# Paired substitutions in a minibinder against molybdopterin molybdotransferase

The target was a molybdopterin molybdotransferase from Rhabditida, an enzyme of molybdenum cofactor biosynthesis.

Target sequence, which may represent a single domain: MNANFKIISVSDSSHAGTRVDESGPKLVELVDKSLKVNATVNVGSPTVVPDDVKEIRKALLEKCKNSDVIITTGGTGFSKRDVTPEATLEVIERRCNGMEIAMHTGSLKVTPMAALSRAIVGIRGGTLIINMPGSVKAVKECWEILEPVLNHALDLLKDTDDGSQHQRMK

Starting binder, 77 residues: GTQDLLYQAEYAIWMGDDAAGKAMPLAEDLVEIVRGSPDYERQFDELYDRYEEDVREFAAKGNPAAQNLVRRMDARR

Structure prediction before any mutation:
Amino acid sequence: MNANFKIISVSDSSHAGTRVDESGPKLVELVDKSLKVNATVNVGSPTVVPDDVKEIRKALLEKCKNSDVIITTGGTGFSKRDVTPEATLEVIERRCNGMEIAMHTGSLKVTPMAALSRAIVGIRGGTLIINMPGSVKAVKECWEILEPVLNHALDLLKDTDDGSQHQRMK
Amino acid sequence: GTQDLLYQAEYAIWMGDDAAGKAMPLAEDLVEIVRGSPDYERQFDELYDRYEEDVREFAAKGNPAAQNLVRRMDARR
Repeated sequence: MNANFKIISVSDSSHAGTRVDESGPKLVELVDKSLKVNATVNVGSPTVVPDDVKEIRKALLEKCKNSDVIITTGGTGFSKRDVTPEATLEVIERRCNGMEIAMHTGSLKVTPMAALSRAIVGIRGGTLIINMPGSVKAVKECWEILEPVLNHALDLLKDTDDGSQHQRMK
Repeated sequence: GTQDLLYQAEYAIWMGDDAAGKAMPLAEDLVEIVRGSPDYERQFDELYDRYEEDVREFAAKGNPAAQNLVRRMDARR
């Protein structure tokens, strides 16, 4: 099964070019090397957007057209500029509470500061959208937590979205 | 106080992105702030160990405070 992943890095300074994005490229590496996600796949260079609701929403909507999974990194804390969850809520149609709980529970085992994450997971059409924090350590942790269930989640979304893939496989 | 600064550094580094880069001067300053307090020195050392990869990446990308922090911590080990 093929799966298209898109990585969106949300960072004012990375977008402005005053700092080099770090967690986005790390996610590209993690996805590209994963054997558990049966993904023969396109996970190109990260798209970088500023910490702005309209810009994040625009990028999410554009990438939903050709992506099975969108992972965002950054903008999930308590700062006034941390608006990734709000932009994501404007895009998703269904919330993935179980994946959110898994991610937050796993992160809390690592640091009590994970209690201050506002990251969400949701679905728009056939696309799974996952918010992650912006550090290299945090994206590795969140990826490892969610990676084991991604193949099945994607199979279920493709069956629901199209209805034909599981029928063909009989 | 010192405990609040340790939590502030941990939050910024784990949450990442722009906040983490701006927290590198605070993390560098914490080396001196915790000096003379064995409990706070231990807490800072444990925090550094948990986030060393992130700090080294900031240093590799040119963050001067992160570069100085890495140099100081490597000298202590």

The site combined loops and helices of the target. It offered nonpolar side chains at M113, A114 and L116, accessible backbone around F78 and G134 to V136, and charged groups including R19, E22, K137 and E141. The starting binder faced it with residues from three helices.

All structures and binding outcomes described here were computed, and none was measured. Each mutant was built from and compared with the parent, the best design at that point.

## 1. Y11L+D18T

Variant Y11L+D18T was predicted to be strongly affinity-lowering. In the parent, Y11 of helix 1 hydrogen-bonded to the backbone of target F78 and lay against M113 and L116. Binder D18, in helix 2, formed a salt bridge with target R19 and hydrogen bonds to the S11 to S13 segment. Leucine lacks the tyrosine hydroxyl and threonine lacks the charge, so either loss could have mattered. The mutant could not be placed reliably on the target and was set aside.

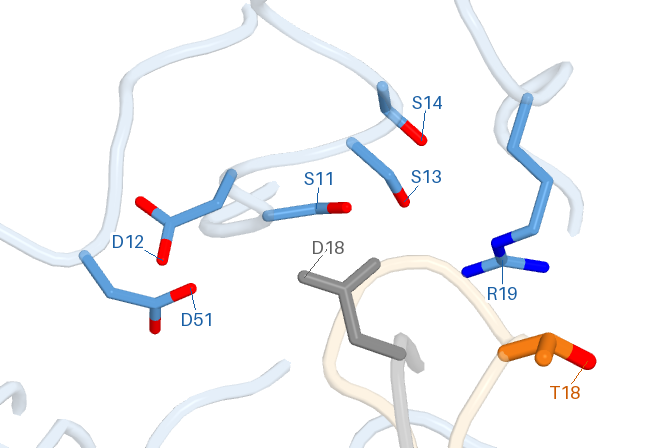
D18T laid onto the parent's pose near target S11, S13 and R19, with the old side chain gray, the new one orange and target residues blue. The close-ups each come from a single predicted structure, whose polar contacts are dashed; some don't hold up in repeat predictions, and the text doesn't count them.

## 2. M15Q+K61I

With M15Q+K61I, modelled binding suffered. Binder M15 had rested against target T76, G77, L116 and S117, with a main-chain hydrogen bond to G134, while binder K61 in helix 3 lay along target V20 and E22. Glutamine may have been too polar for the methionine's niche, and isoleucine removed a positive charge near a glutamate. No dependable model of the complex was available to check either idea, and the parent was kept.

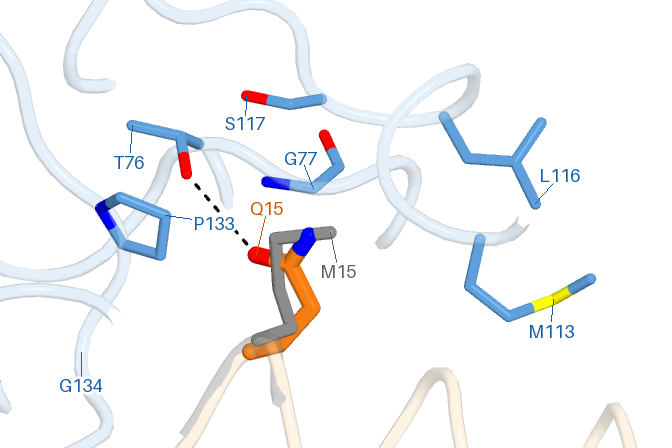
M15Q among target T76, G77, L116, S117 and G134.

## 3. E10V+D54L

In silico, E10V+D54L was expected to lower affinity sharply. Binder E10 had hydrogen-bonded to target T111 and touched M113, and binder D54 had bonded to the backbone of target V136 and K137. Neither hydrocarbon side chain can accept a hydrogen bond, a plausible reason for the decline, although the mutant's binding geometry was uncertain. Neither change was retained.

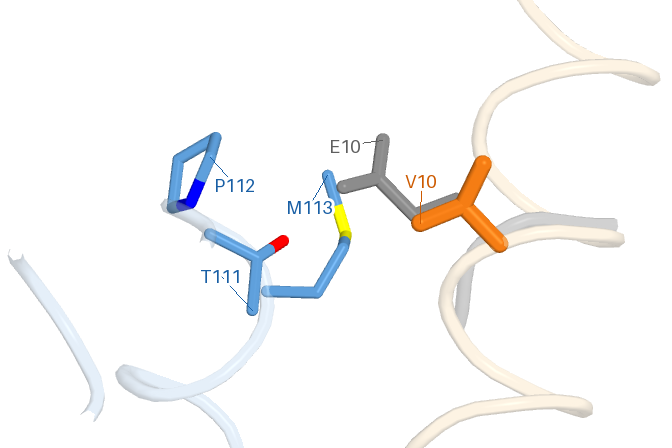
E10V beside target T111, P112 and M113.

## 4. D18L+E53Q

Variant D18L+E53Q was computed to be strongly affinity-lowering. It removed the carboxylates through which binder D18 paired with target R19 and binder E53 with target K26 and K140. Leucine also brought a nonpolar group to a position that had faced the target's S11 and S13. Poorer polar complementarity was a likely cause, but the new contacts could not be established, and the parent stood.

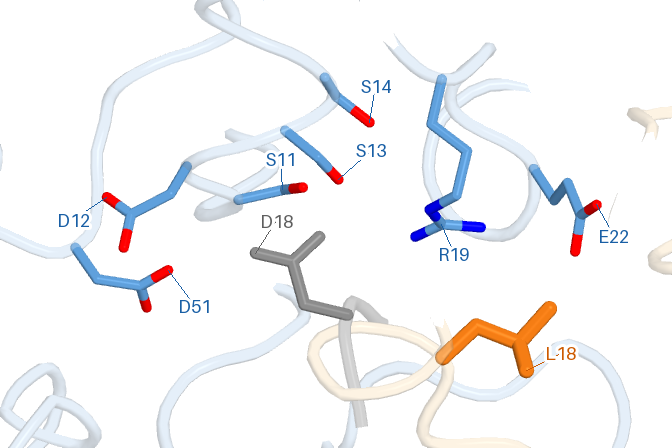
D18L laid onto the parent's pose near target S11, S13, R19 and E22.

## 5. W14F+D54T

For W14F+D54T, predicted binding weakened. Binder W14 had been surrounded by target S107, T111, A114, S117, P133 and A138, and had hydrogen-bonded to E141. Phenylalanine is smaller and has no side-chain donor, while threonine may have been a poor substitute for binder D54 at the target backbone. Without a trustworthy pose, the two effects could not be separated. The mutant was dropped.

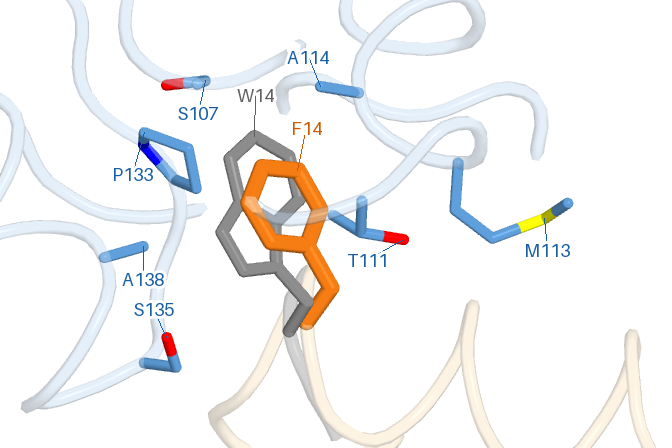
W14F among target S107, T111, A114, P133 and A138.

## 6. E10N+D54Q

In silico, E10N+D54Q was expected to reduce affinity greatly. Both amides can still form hydrogen bonds, but each altered the length and removed the charge of a binder side chain that had engaged target T111 or the V136 and K137 backbone. Polarity alone was apparently insufficient at one or both positions. No reliable placement emerged, and the starting design remained the parent.

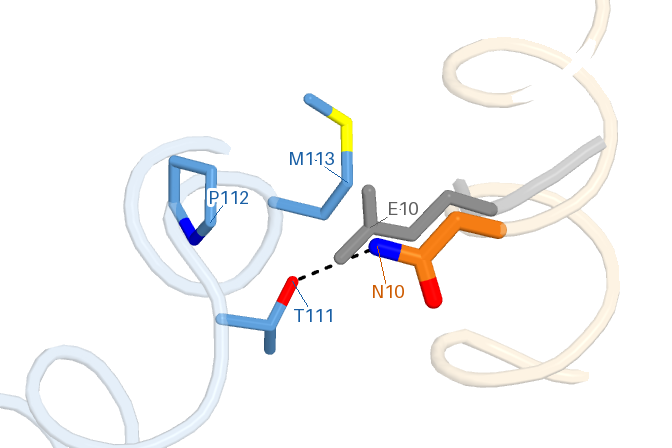
E10N beside target T111, P112 and M113.

## 7. E10D+G16S

Variant E10D+G16S was predicted to be strongly affinity-enhancing. Binder D10 kept the hydrogen bond to target T111 and the contact with M113. In the binder's loop, S16 only grazed target G134 and S135, as glycine had. Its neighbour D17, however, gained a contact with target S135 and a hydrogen bond to the V136 backbone, while approaching the like charge of E22. Binder M15 lost contact with target L116, and binder E53 lost its salt bridges to target K26 and K140, suggesting that these were dispensable.

The shorter acid may have held the same bond with less flexibility, or serine may have restrained the loop and positioned D17. Neither change was tested alone. Both were carried forward in the new parent.

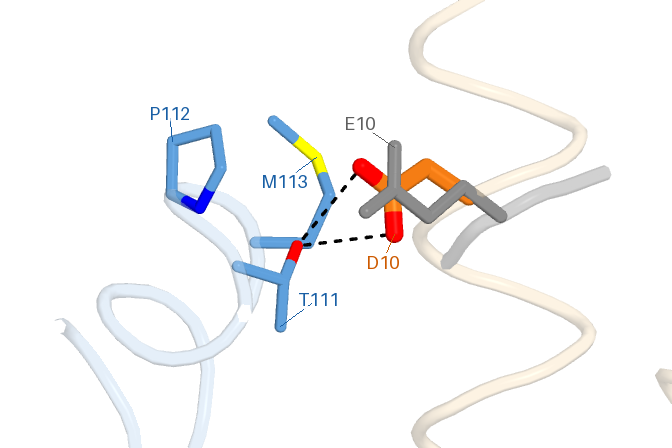
E10D beside target T111, P112 and M113.

## 8. I13L+D54Q

With I13L+D54Q, modelled binding was essentially unaffected. Binder residue 13 only brushed target S135 as either isomer. In this parent, binder D54 simply leaned on target K137, and Q54 made glancing contact with S135 and K137. Tolerance of glutamine here pointed to E10N as the costlier change in mutant 6, although that mutant had a different parent. The changes were not adopted.

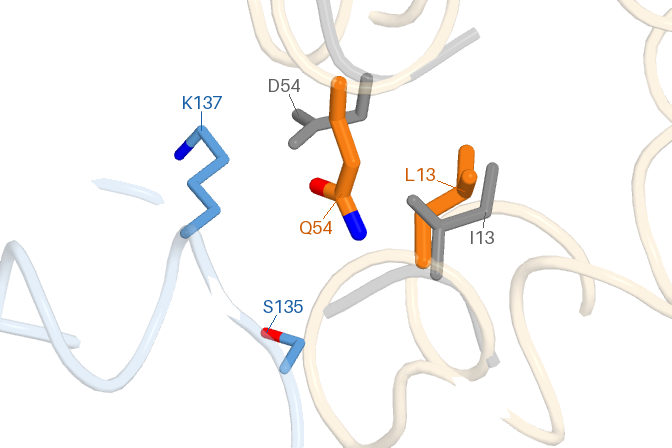
D54Q and I13L near target S135 and K137.

## 9. Y7N+V55I

In silico, Y7N+V55I was expected to raise affinity for the target. Binder N7 still met target M113, so that contact did not require a ring. Binder residue 55 had no persistent contact with the target before or after. Elsewhere, the backbone of binder R50 gained a hydrogen bond to target K137, and binder K61 lost its close packing against target E22. The larger isoleucine may have adjusted the seating of helix 3, but the contacts did not show which change was responsible. This mutant became the parent.

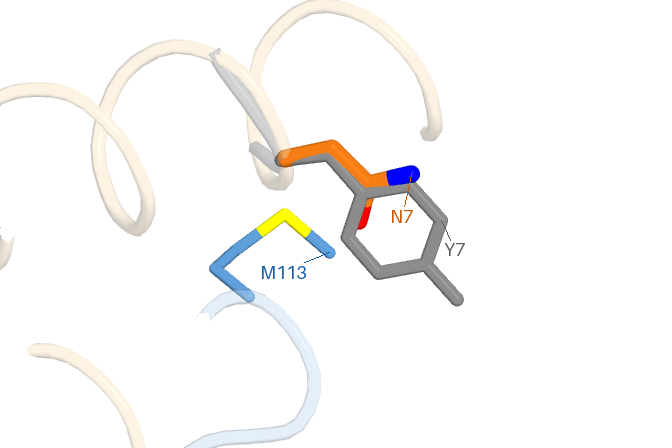
Y7N beside target M113.

## 10. D10S+Y51I

Variant D10S+Y51I was computed to be strongly affinity-lowering. Binder S10 lost the hydrogen bond to target T111 and scarcely reached M113, while I51 gave up the tyrosine's contact with target K137. Binder R50 also lost its hydrogen bond to the backbone of target V110 and its contacts with V110 and T111. Every mutant lacking an acid at position 10 had now fared much worse than its parent, which suggested a preference for a carboxylate, though each carried a second change. The parent was kept.

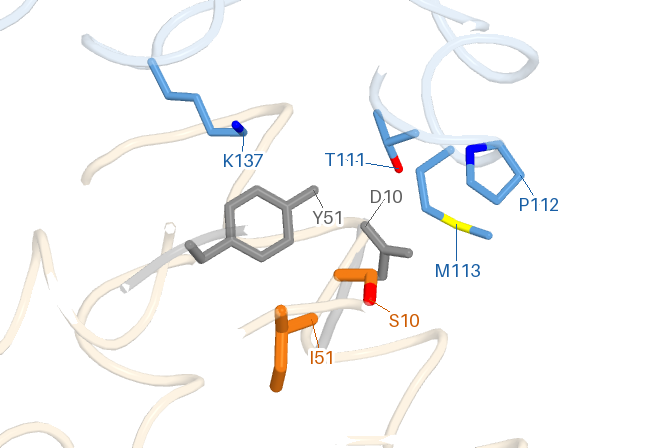
D10S and Y51I with target T111, P112, M113 and K137.

## 11. Y11F+D18A

For Y11F+D18A, predicted binding suffered severely. Phenylalanine preserved the ring of binder Y11 but not the hydroxyl that bonded to the backbone of target F78. Alanine removed the charge that paired binder D18 with target R19. As in mutant 1, the binder could not be positioned with confidence, and at least one of these polar groups appeared important. Both changes were discarded.

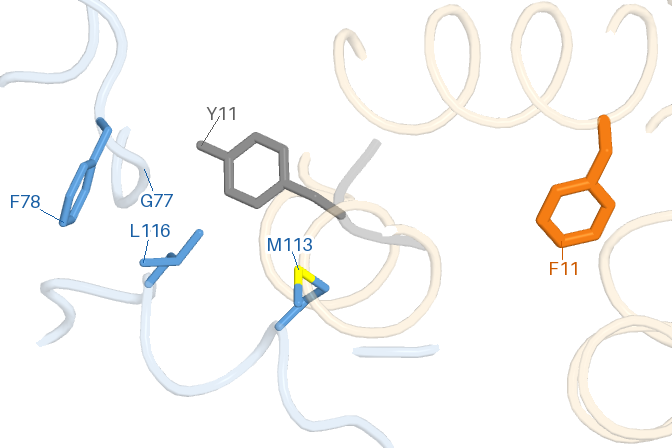
Y11F laid onto the parent's pose near target G77, F78, M113 and L116.

## 12. M15Q+K61H

In silico, M15Q+K61H was expected to lower affinity substantially. Binder Q15 kept the main-chain bond to target G134 and the contact with G77, and gained a hydrogen bond to T76, but no longer met S117. Binder H61 barely reached target E22, with which lysine had formed a salt bridge. The added bond may not have repaid the cost of desolvating an amide, losing the ion pair, or both. The parent stood.

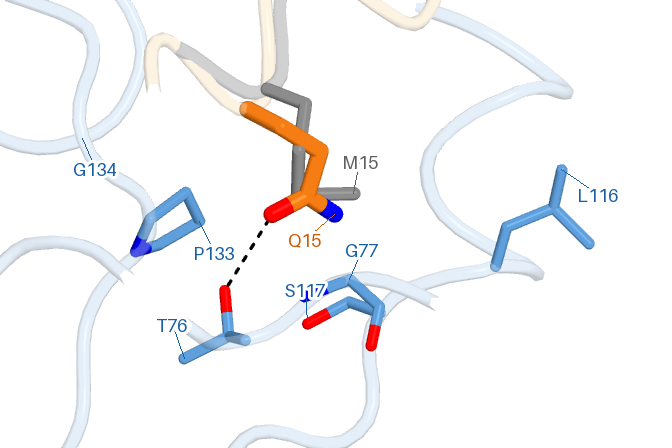
M15Q among target T76, G77, S117, P133 and G134.

## 13. I13L+W14F

Variant I13L+W14F was predicted to be roughly affinity-preserving. Binder F14 stayed against target S107, T111, A114, P133 and A138 and kept its backbone bond to S135, losing the S117 contact and the E141 hydrogen bond. Binder L13 and S16 gained backbone bonds to target S135, and M15 reached target P133. Binder D17 traded its contacts with target G134 and S135 for a bond to S11.

A smaller aromatic ring thus seemed adequate, perhaps helped by these adjustments. That cast suspicion on D54T in mutant 5, albeit in another background. The changes were not carried forward.

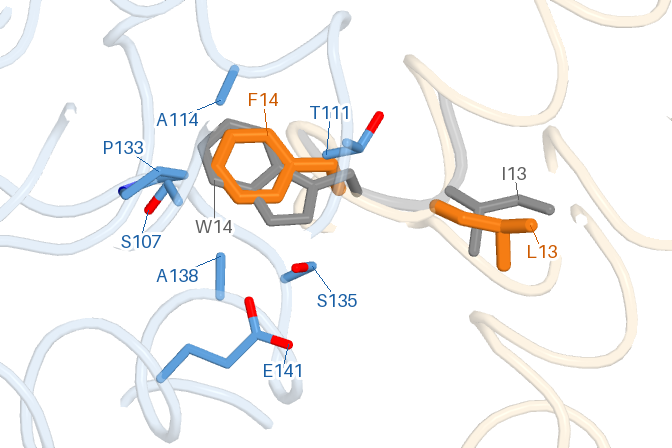
W14F and I13L with target S107, T111, A114, P133, S135, A138 and E141.

## 14. R50M+Y51F

With R50M+Y51F, modelled binding deteriorated sharply. Binder R50 had engaged target V110, T111 and K137, and binder Y51 had rested on K137. Neither replacement maintained contact with the target, and a new salt bridge from binder D54 to target K137 did not compensate. Methionine cannot reproduce arginine's hydrogen bond to a backbone carbonyl, which may have released this part of helix 3. The mutant was set aside.

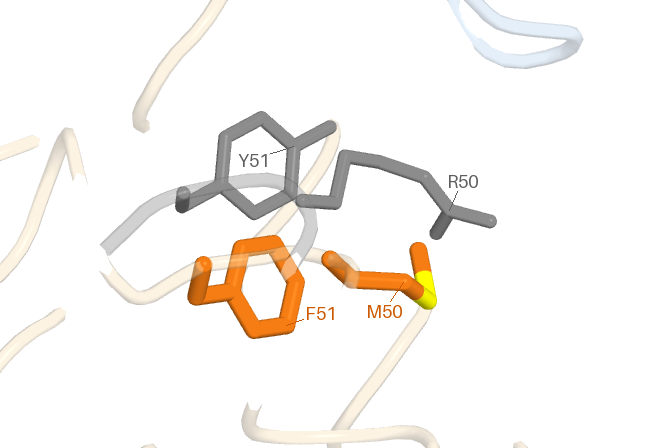
R50M and Y51F with the parent laid onto the new pose and no target residue close enough to be drawn.

## 15. D54L+K61R

In silico, D54L+K61R was expected to weaken affinity greatly. Binder R61 preserved the salt bridge to target E22, whereas binder L54 lost contact with target K137. The backbone bond from binder R50 to K137 also disappeared, and target R19 switched partners from binder D18 to D17. Leucine was the likelier cause, in keeping with mutant 3, although it was never isolated. The parent was retained.

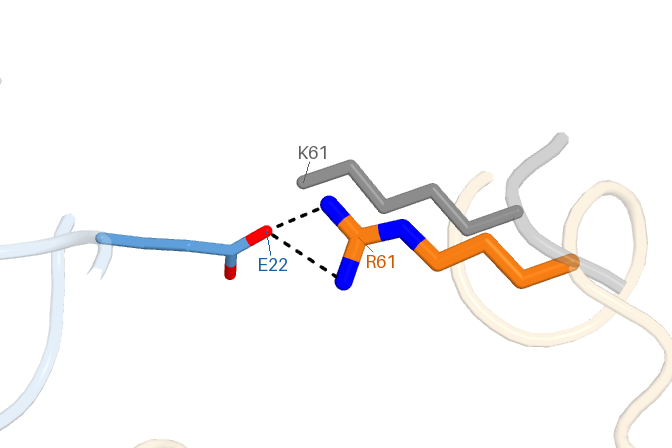
K61R beside target E22.

## 16. N7F+D49A

Variant N7F+D49A was computed to be strongly affinity-lowering. Binder F7 touched target M113 just as asparagine and tyrosine had, and binder residue 49 made no lasting target contact in either form. The contacts did not explain the result, and neither change was kept.

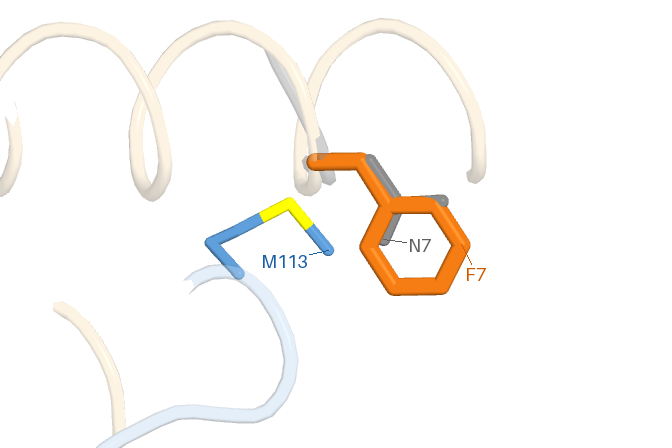
N7F beside target M113.

## The best design and the target's preferences

The best design was mutant 9, which carried Y7N+E10D+G16S+V55I relative to the start. It was predicted to bind far better than the starting binder, and its interface was modelled with confidence.

Final sequence: GTQDLLNQADYAIWMSDDAAGKAMPLAEDLVEIVRGSPDYERQFDELYDRYEEDIREFAAKGNPAAQNLVRRMDARR

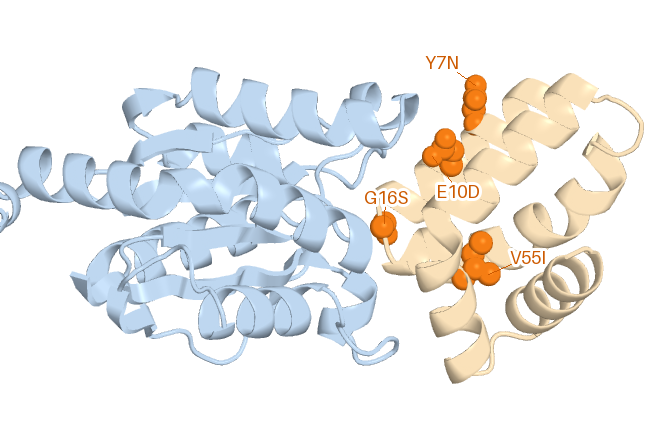
The final complex, with the target pale blue, the binder pale orange and side chains that differ from the start as orange spheres.

Because all changes came in pairs, preferences at single positions remained inferences. On binder helix 1, the predictions favored an acid at position 10 to bond with target T111, best as aspartate accompanied by S16 in the loop. They also favored tyrosine at 11 to reach the target's F78 backbone, an aromatic ring at 14 between target A114, P133 and A138, and methionine over glutamine at 15. Binder N7 was favored in combination with I55.

On helix 2, the preferred design used D17 to engage target G134 to V136 and D18 to pair with target R19. On helix 3, the predictions favored R50 against target V110, Y51 and either aspartate or glutamine at 54 beside target K137, and a positive charge at 61 facing target E22. They disfavored removing the acid at 10 or 18 and placing nonpolar side chains at 50 or 54. Overall, the modelled site preferred a compact nonpolar contact surrounded by hydrogen bonds and salt bridges, and mutants that traded those polar groups for hydrophobic ones consistently fared worse.